# Side-chain replacements in a minibinder against an Aeromicrobium stress-response A/B barrel domain-containing protein

Target sequence: MTQVVHTVLFELDPEQPDAVDAAVDALRALRSLPGVISMTVGPNVSPEGLAQGYTHALVAVFGSAADRDHYLTAPEHVAAVELLQPCLRHVAVVDVDVDVDVEA

Starting minibinder, 78 residues: SLIETLKALLRAFLFGLERAKDEEDIAFFEKLGEKFRKRFKRKAKAEGDESAVREIEALYEAFLKKVEKARERLRAAQ

Modelled complex:
């Protein structure tokens, strides 16, 4: 079976701390939507100096590409994106397919 | 709209409450409900929209009933 690891990097505007807090909270609540195996949302704490301005990340694992696609169009996801838009300066998305071997 | 956005967010929280495995899960979504009630009320008040303020409170009260129901479910499972 092929899972999808959905990785999103956000540069969120530090001059809008209330909007950032609300957006991150809304994104974290999406962890319980159908098809989401796991989800982590948090501030970038990397010490390497390679953050390139990204302040936060979301990493979600879906059971399939279909689950990822359904999540992207879910009204709950749309609502979280609406909260994100005012404070979102830049975003990058990388999705990776992961083959998971079924063991007897 | 402000109200439709809040309804969708609360629906996400309800998914979480229905799947909550322990008190920590319930408390997470309960806290989010309160934070978004405050945020959306503040926005509605800033716009002078008293009807939206009342609707936000009604949505929150219904949500709190779901929080209590989730807690009762966990207690019954122990």
């Amino acid at each position: 079976m092929t899972q999808v690891v959905h990785t999103v990097l956000f540069e969120l505007d530090p001059e809008q701390p209330d909007a950032v807090d609300a957006a991150v909270d809304a994104l974290r609540a999406l962890r319980s939507l159908p098809g989401v195996i796991s989800m982590t949302v948090g501030p970038n704490v990397s010490p390497e100096g390679l953050a390139q301005g990204y302040t936060h990340a979301l990493v979600a694992v879906f059971g399939s590409a279909a689950d990822r696609d359904h999540y992207l169009t879910a009204p709950e996801h749309v609502a979280a994106v609406e909260l994100l838009q005012p404070c979102l300066r830049h975003v990058a998305v990388v999705d990776v397919d992961v083959d998971v071997d079924v063991e007897a | 709209s402000l109200i439709e956005t809040l309804k969708a967010l609360l629906r996400a929280f309800l998914f979480g409450l229905e799947r909550a495995k322990d008190e920590e899960d319930i408390a997470f979504f309960e806290k989010l409900g309160e934070k978004f009630r405050k945020r959306f009320k503040r926005k509605a008040k800033a716009e002078g929209d008293e009807s939206a303020v009342r609707e936000i409170e009604a949505l929150y009260e219904a949500f709190l009933k779901k929080v209590e129901k989730a807690r009762e479910r966990l207690r019954a499972a122990q």

The site on this Aeromicrobium protein is mostly helical. Target Ala22, Ala26, Ala29, Ala79, Ala80 and Leu83 offer a nonpolar surface, accompanied by acidic Asp18, Asp21, Asp25 and Glu76, basic Arg28 and Arg31, and Ser32, which leads into a loop at Leu33 and Pro34. The starting binder meets the target with helices 1 and 2.

All structures are predicted, and the binding changes are computed from them rather than measured.

## 1. A12I/F36H

This design is predicted to bind more tightly than the start. In binder helix 1, Ala12 lies against target Glu76, whereas the larger Ile12 meets Ala79 and Ala80, plausible partners for a branched hydrocarbon. In helix 2, His36 gives up the phenylalanine's contacts with target Ala26 and Leu83, keeps Ala22, reaches Asp21 and hydrogen-bonds to Asp25.

The binder also shifts: its Thr5 leaves the target, its Leu9 trades target Ala79 for Ala22 and Ala26, and its Phe13 gains target Asp25. Neither replacement can be credited alone, and both pass into the current lead.

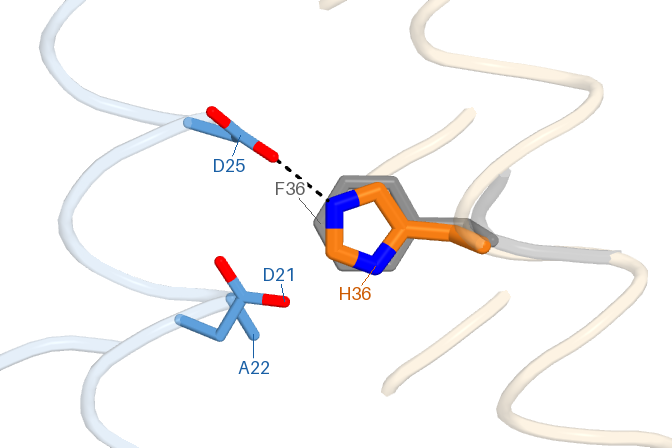
F36H beside target Asp21, Ala22 and Asp25, with the old binder laid onto the new pose (old side chain gray, new orange, target residues blue). These views use one predicted model apiece and draw its polar contacts as dashes; a bond that most other predictions lack is treated as absent in the text.

## 2. F15H/L32K

Predicted affinity decreases, and the current lead stands. Binder His15 retains target Glu76 but loses the phenylalanine's nonpolar contact with Leu33. In helix 2, binder Lys32 still rests against target Asp25 and adds a salt bridge to it, but sits near target Arg28. Repulsion between these positive charges may offset the new pairing.

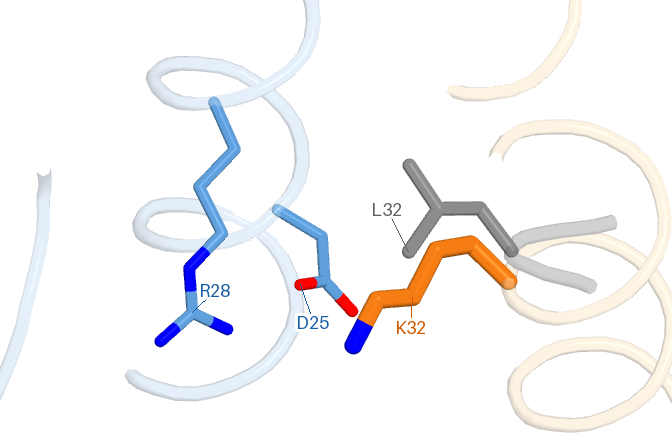
L32K with target Asp25 and Arg28.

## 3. L14A/F15S

Predicted affinity increases. Binder position 14 has no persistent target contact as leucine or alanine. Its neighbor Ser15 gives up target Leu33 and hydrogen-bonds to Glu76, suggesting that a small hydroxyl side chain suits this carboxylate, although an indirect effect of Ala14 is possible. Both replacements join the current lead.

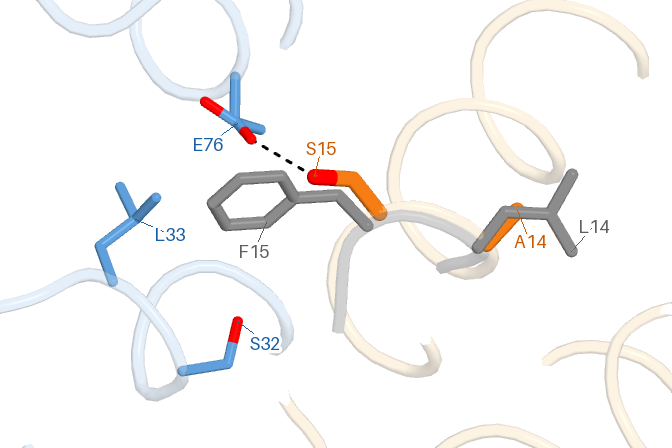
F15S and L14A with target Ser32, Leu33 and Glu76.

## 4. L9M/F28G

The design is predicted to bind more weakly than the current lead and is set aside. Binder Met9 preserves the leucine's contacts with target Ala22 and Leu83 but misses Ala26. Gly28 removes the helix 2 ring that lies along target Arg28 and Arg31, and glycine may also loosen the helix. Elsewhere, binder Ile12 gains target Glu76 while binder Phe29 loses target Ser32. Reduced packing is a likely cause.

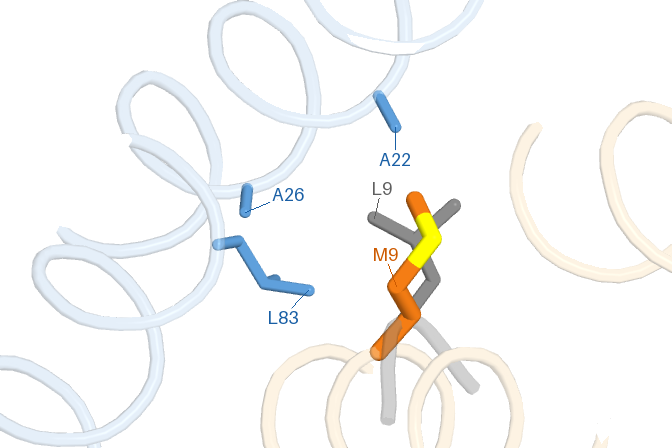
L9M with target Ala22, Ala26 and Leu83.

## 5. D25E/R37Y

Predicted affinity is essentially unchanged, so the current lead remains. Binder Asp25 forms a salt bridge with target Arg31 that the longer glutamate does not maintain. Binder position 37, also in helix 2, has no lasting target contact with either side chain. The bridge appears to contribute little.

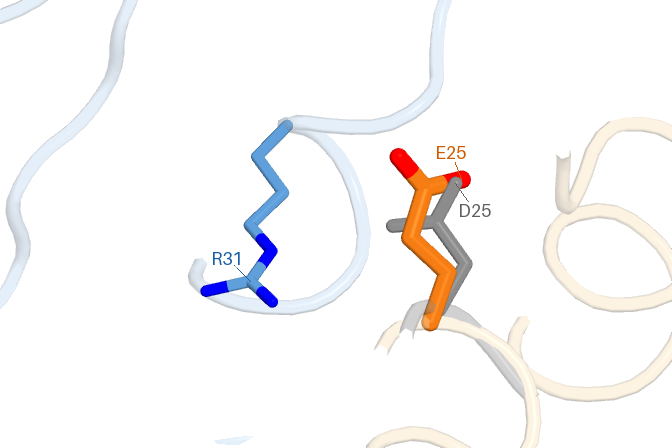
Binder D25E with target Arg31.

## 6. D25E/E47A

This pair is predicted to bind about as tightly as the current lead and is not adopted. Binder Glu25 again lets go of target Arg31, while binder position 47 stays out of steady contact. The same result with a different accompanying replacement strengthens the inference that this bridge is dispensable.

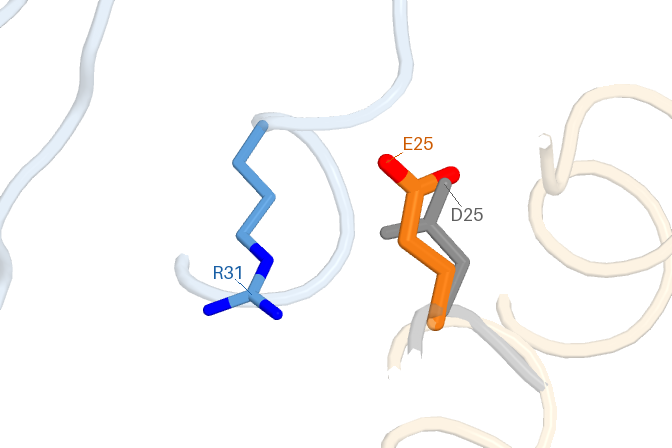
Binder D25E and target Arg31 in close-up.

## 7. R19K/L32Y

Predicted affinity decreases sharply, and neither replacement is kept. In helix 1, binder Lys19 reproduces the arginine's contacts with target Ser32, Leu33 and Pro34 and its salt bridge to Glu76. Binder Tyr32 touches target Asp25, as leucine does. The contacts do not explain the loss.

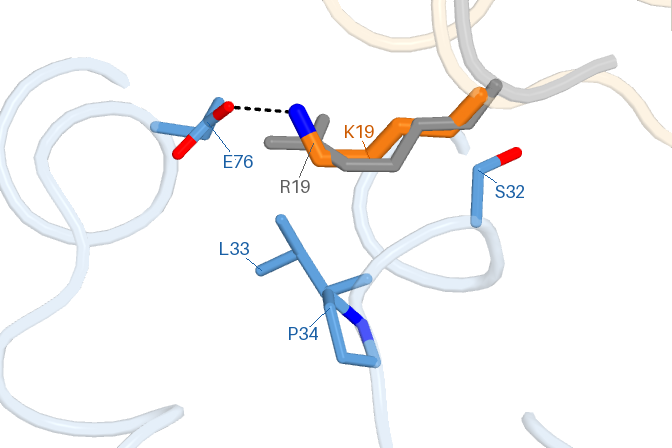
R19K with target Ser32, Leu33, Pro34 and Glu76.

## 8. L9K/D25K

With these lysines, the binder is predicted to bind much more weakly. It also docks differently. Binder Lys9 abandons the leucine's nonpolar partners, target Ala22, Ala26 and Leu83, for salt bridges with target Asp21 and Asp25. Binder residue 25 moves from target Arg31 to Pro75, Val78 and Ala79. The cost of burying a charge at position 9 may drive the rearrangement. The current lead is retained.

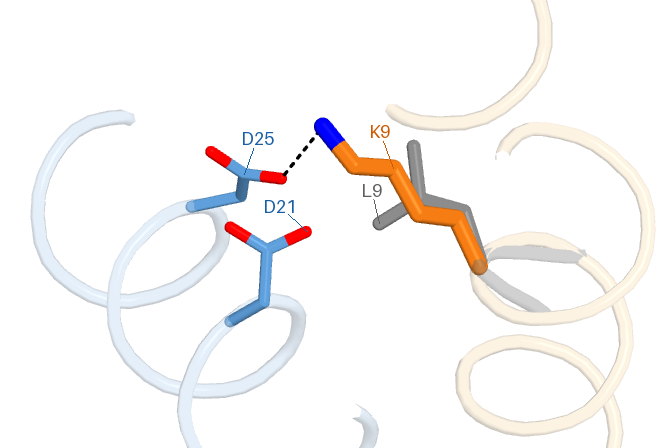
L9K with target Asp21 and Asp25, the old binder superposed on the new pose.

## 9. L32M/R39M

A decrease in predicted affinity leaves the current lead in place. Binder Met32 keeps target Asp25 and adds Ala29. Further along helix 2, neutral Met39 still touches target Asp18 but cannot form the arginine's salt bridges with Asp18 and Asp21. Binder Arg19 also loses target Pro34, and binder Asp25 loses target Arg31. Either the lost interactions or the altered shape at position 32 could be responsible.

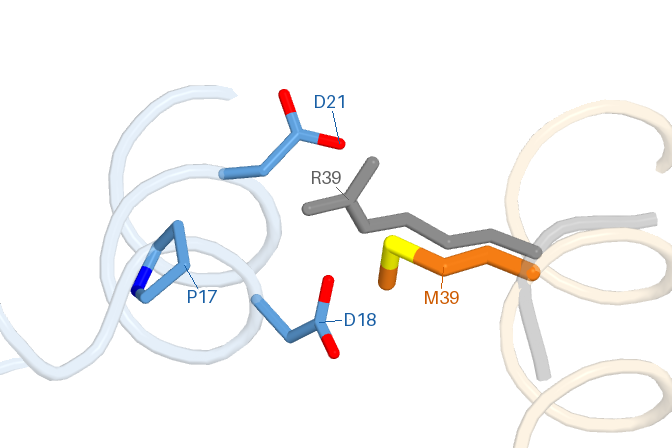
R39M with target Pro17, Asp18 and Asp21.

## 10. S15H/R39P

Predicted affinity stays about level, and the pair is not carried forward. Binder His15 contacts target Glu76 without the serine's hydrogen bond, and Pro39 only grazes target Asp18. Binder Ala8 loses target Leu83, while binder Lys35 and Lys43 lose their bridges to target Asp21 and Asp18, respectively. In return, binder Leu32 settles against target Ala29 and binder Lys35 against target Asp25.

These gains do not readily explain the tolerance, particularly as proline usually disrupts helices. The result suggests that Arg39 is not essential and that Met32 may have contributed to the decrease in design 9.

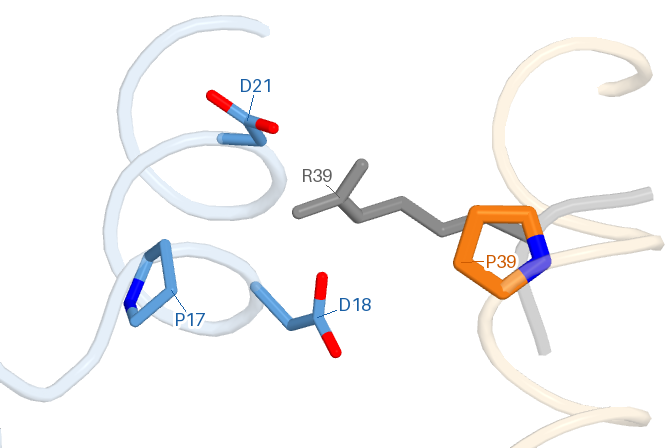
R39P with target Pro17, Asp18 and Asp21.

## 11. A8W/D25S

This design is predicted to bind far more weakly and is dropped. In helix 1, binder Trp8 retains the alanine's contact with target Leu83 and reaches Glu82, but binder Ile12 loses target Ala80. Binder Ser25 no longer engages target Arg31. Because losing that bridge is tolerated in designs 5 and 6, the bulky indole is the likelier cause, perhaps by hindering close helix packing.

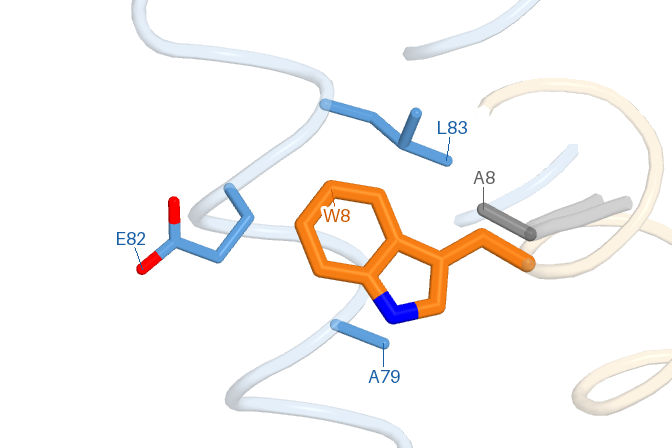
A8W with target Ala79, Glu82 and Leu83.

## 12. S15F/R19K

Relative to the current lead, predicted affinity decreases. Restoring binder Phe15 recovers target Leu33 at the expense of the hydrogen bond to Glu76. Binder Lys19 now merely brushes target Ser32, without the arginine's loop contacts or Glu76 salt bridge. Since lysine keeps these in design 7, the phenylalanine one turn away may be crowding it out. Neither replacement is retained.

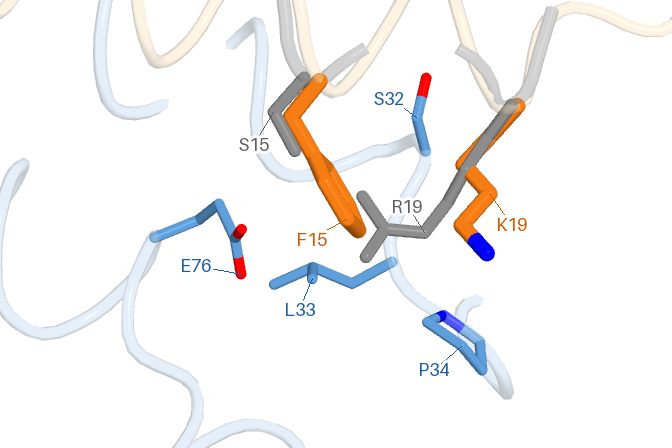
R19K and S15F with target Ser32, Leu33, Pro34 and Glu76.

## 13. L32Q/K43Q

The glutamine pair brings a large decrease in predicted affinity and is discarded. Binder Gln32 remains against target Asp25, while Gln43 reduces the lysine's salt bridge with target Asp18 to a hydrogen bond. Binder Ile12 also loses target Ala80. Design 10 tolerates loss of the same bridge, which points tentatively to the removal of binder Leu32.

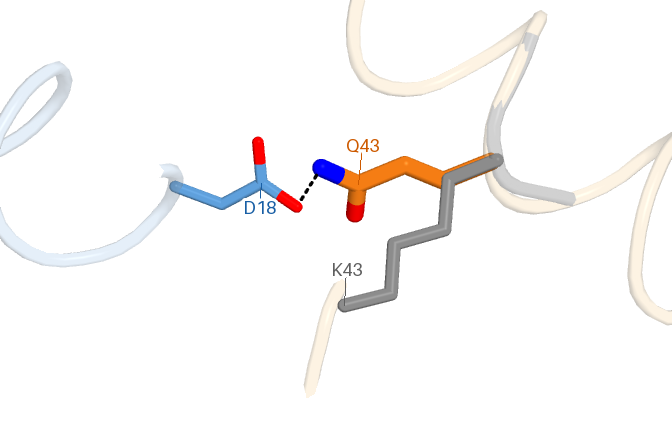
K43Q with target Asp18.

## 14. I12K/F28W

The binder is predicted to bind much more weakly, so the current lead holds. No reliable placement on the target emerges, leaving the new contacts unknown. Lysine would put a charge where binder Ile12 meets target Ala79 and Ala80, and tryptophan would add bulk where binder Phe28 meets target Arg28 and Arg31. Either could disturb docking.

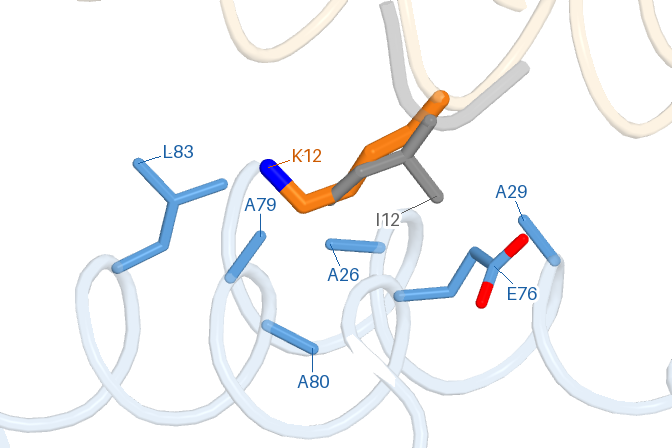
I12K with target Ala26, Ala29, Glu76, Ala79, Ala80 and Leu83.

## 15. F29S/L32H

Predicted affinity decreases greatly, and the design is set aside. In helix 2, binder Ser29 lacks the phenylalanine's reach to target Ala29 and Ser32, although binder Phe28 picks up the alanine contact. Binder His32 stays against target Asp25. Lost aromatic packing is a plausible cause, but every design that replaces binder Leu32 also fares worse, always alongside another replacement.

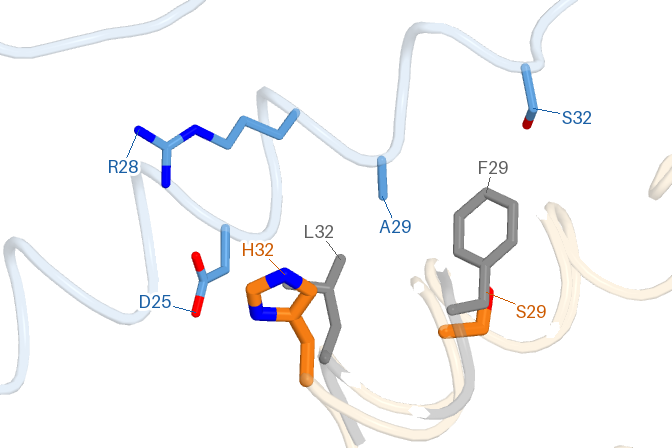
L32H and F29S with target Asp25, Arg28, Ala29 and Ser32.

## 16. A8T/E55Q

There is no appreciable change in predicted affinity, and the current lead is kept. Binder Thr8 touches target Leu83 as alanine does, and position 55 in binder helix 3 makes no stable target contact before or after. Position 8 seems to have room for a modest increase in size.

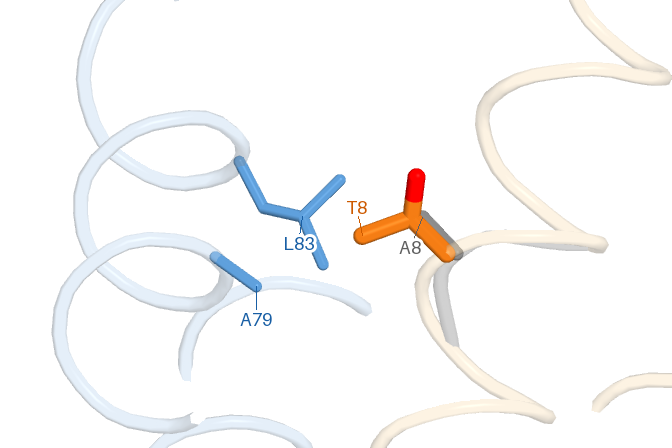
A8T with target Ala79 and Leu83.

## Final design and preferences of the target

Design 3, carrying A12I/L14A/F15S/F36H, is the best overall. It is predicted to bind much more tightly than the start, with a confidently modelled interface.

Final sequence: SLIETLKALLRIFASGLERAKDEEDIAFFEKLGEKHRKRFKRKAKAEGDESAVREIEALYEAFLKKVEKARERLRAAQ

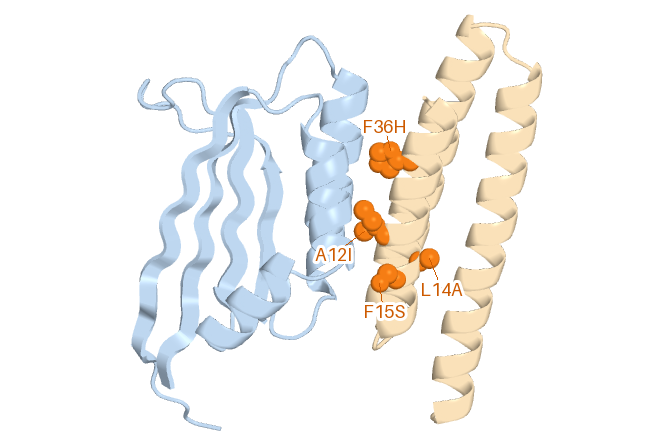
The final complex, with the target pale blue, the binder pale orange and side chains that differ from the start as orange spheres.

The predictions favor nonpolar side chains over the target's alanine-rich surface and Leu83: binder Leu9, Ile12, Phe13 and Phe29, with a small residue at position 8. They also favor keeping binder Phe28 along target Arg28 and Arg31, and binder Leu32, whose apparent importance its contacts leave unexplained. Because replacements come in pairs, these individual preferences are inferences.

Around that surface, the favored design pairs binder Ser15 and Arg19 with target Glu76, and binder His36 and Lys35 with target Asp25. Salt bridges from binder Asp25, Arg39 and Lys43 appear more expendable. The predictions argue against lysine at binder positions 9 and 12, a bulky ring at 8, stripping the rings from 28 and 29, and replacing Arg19 or Leu32.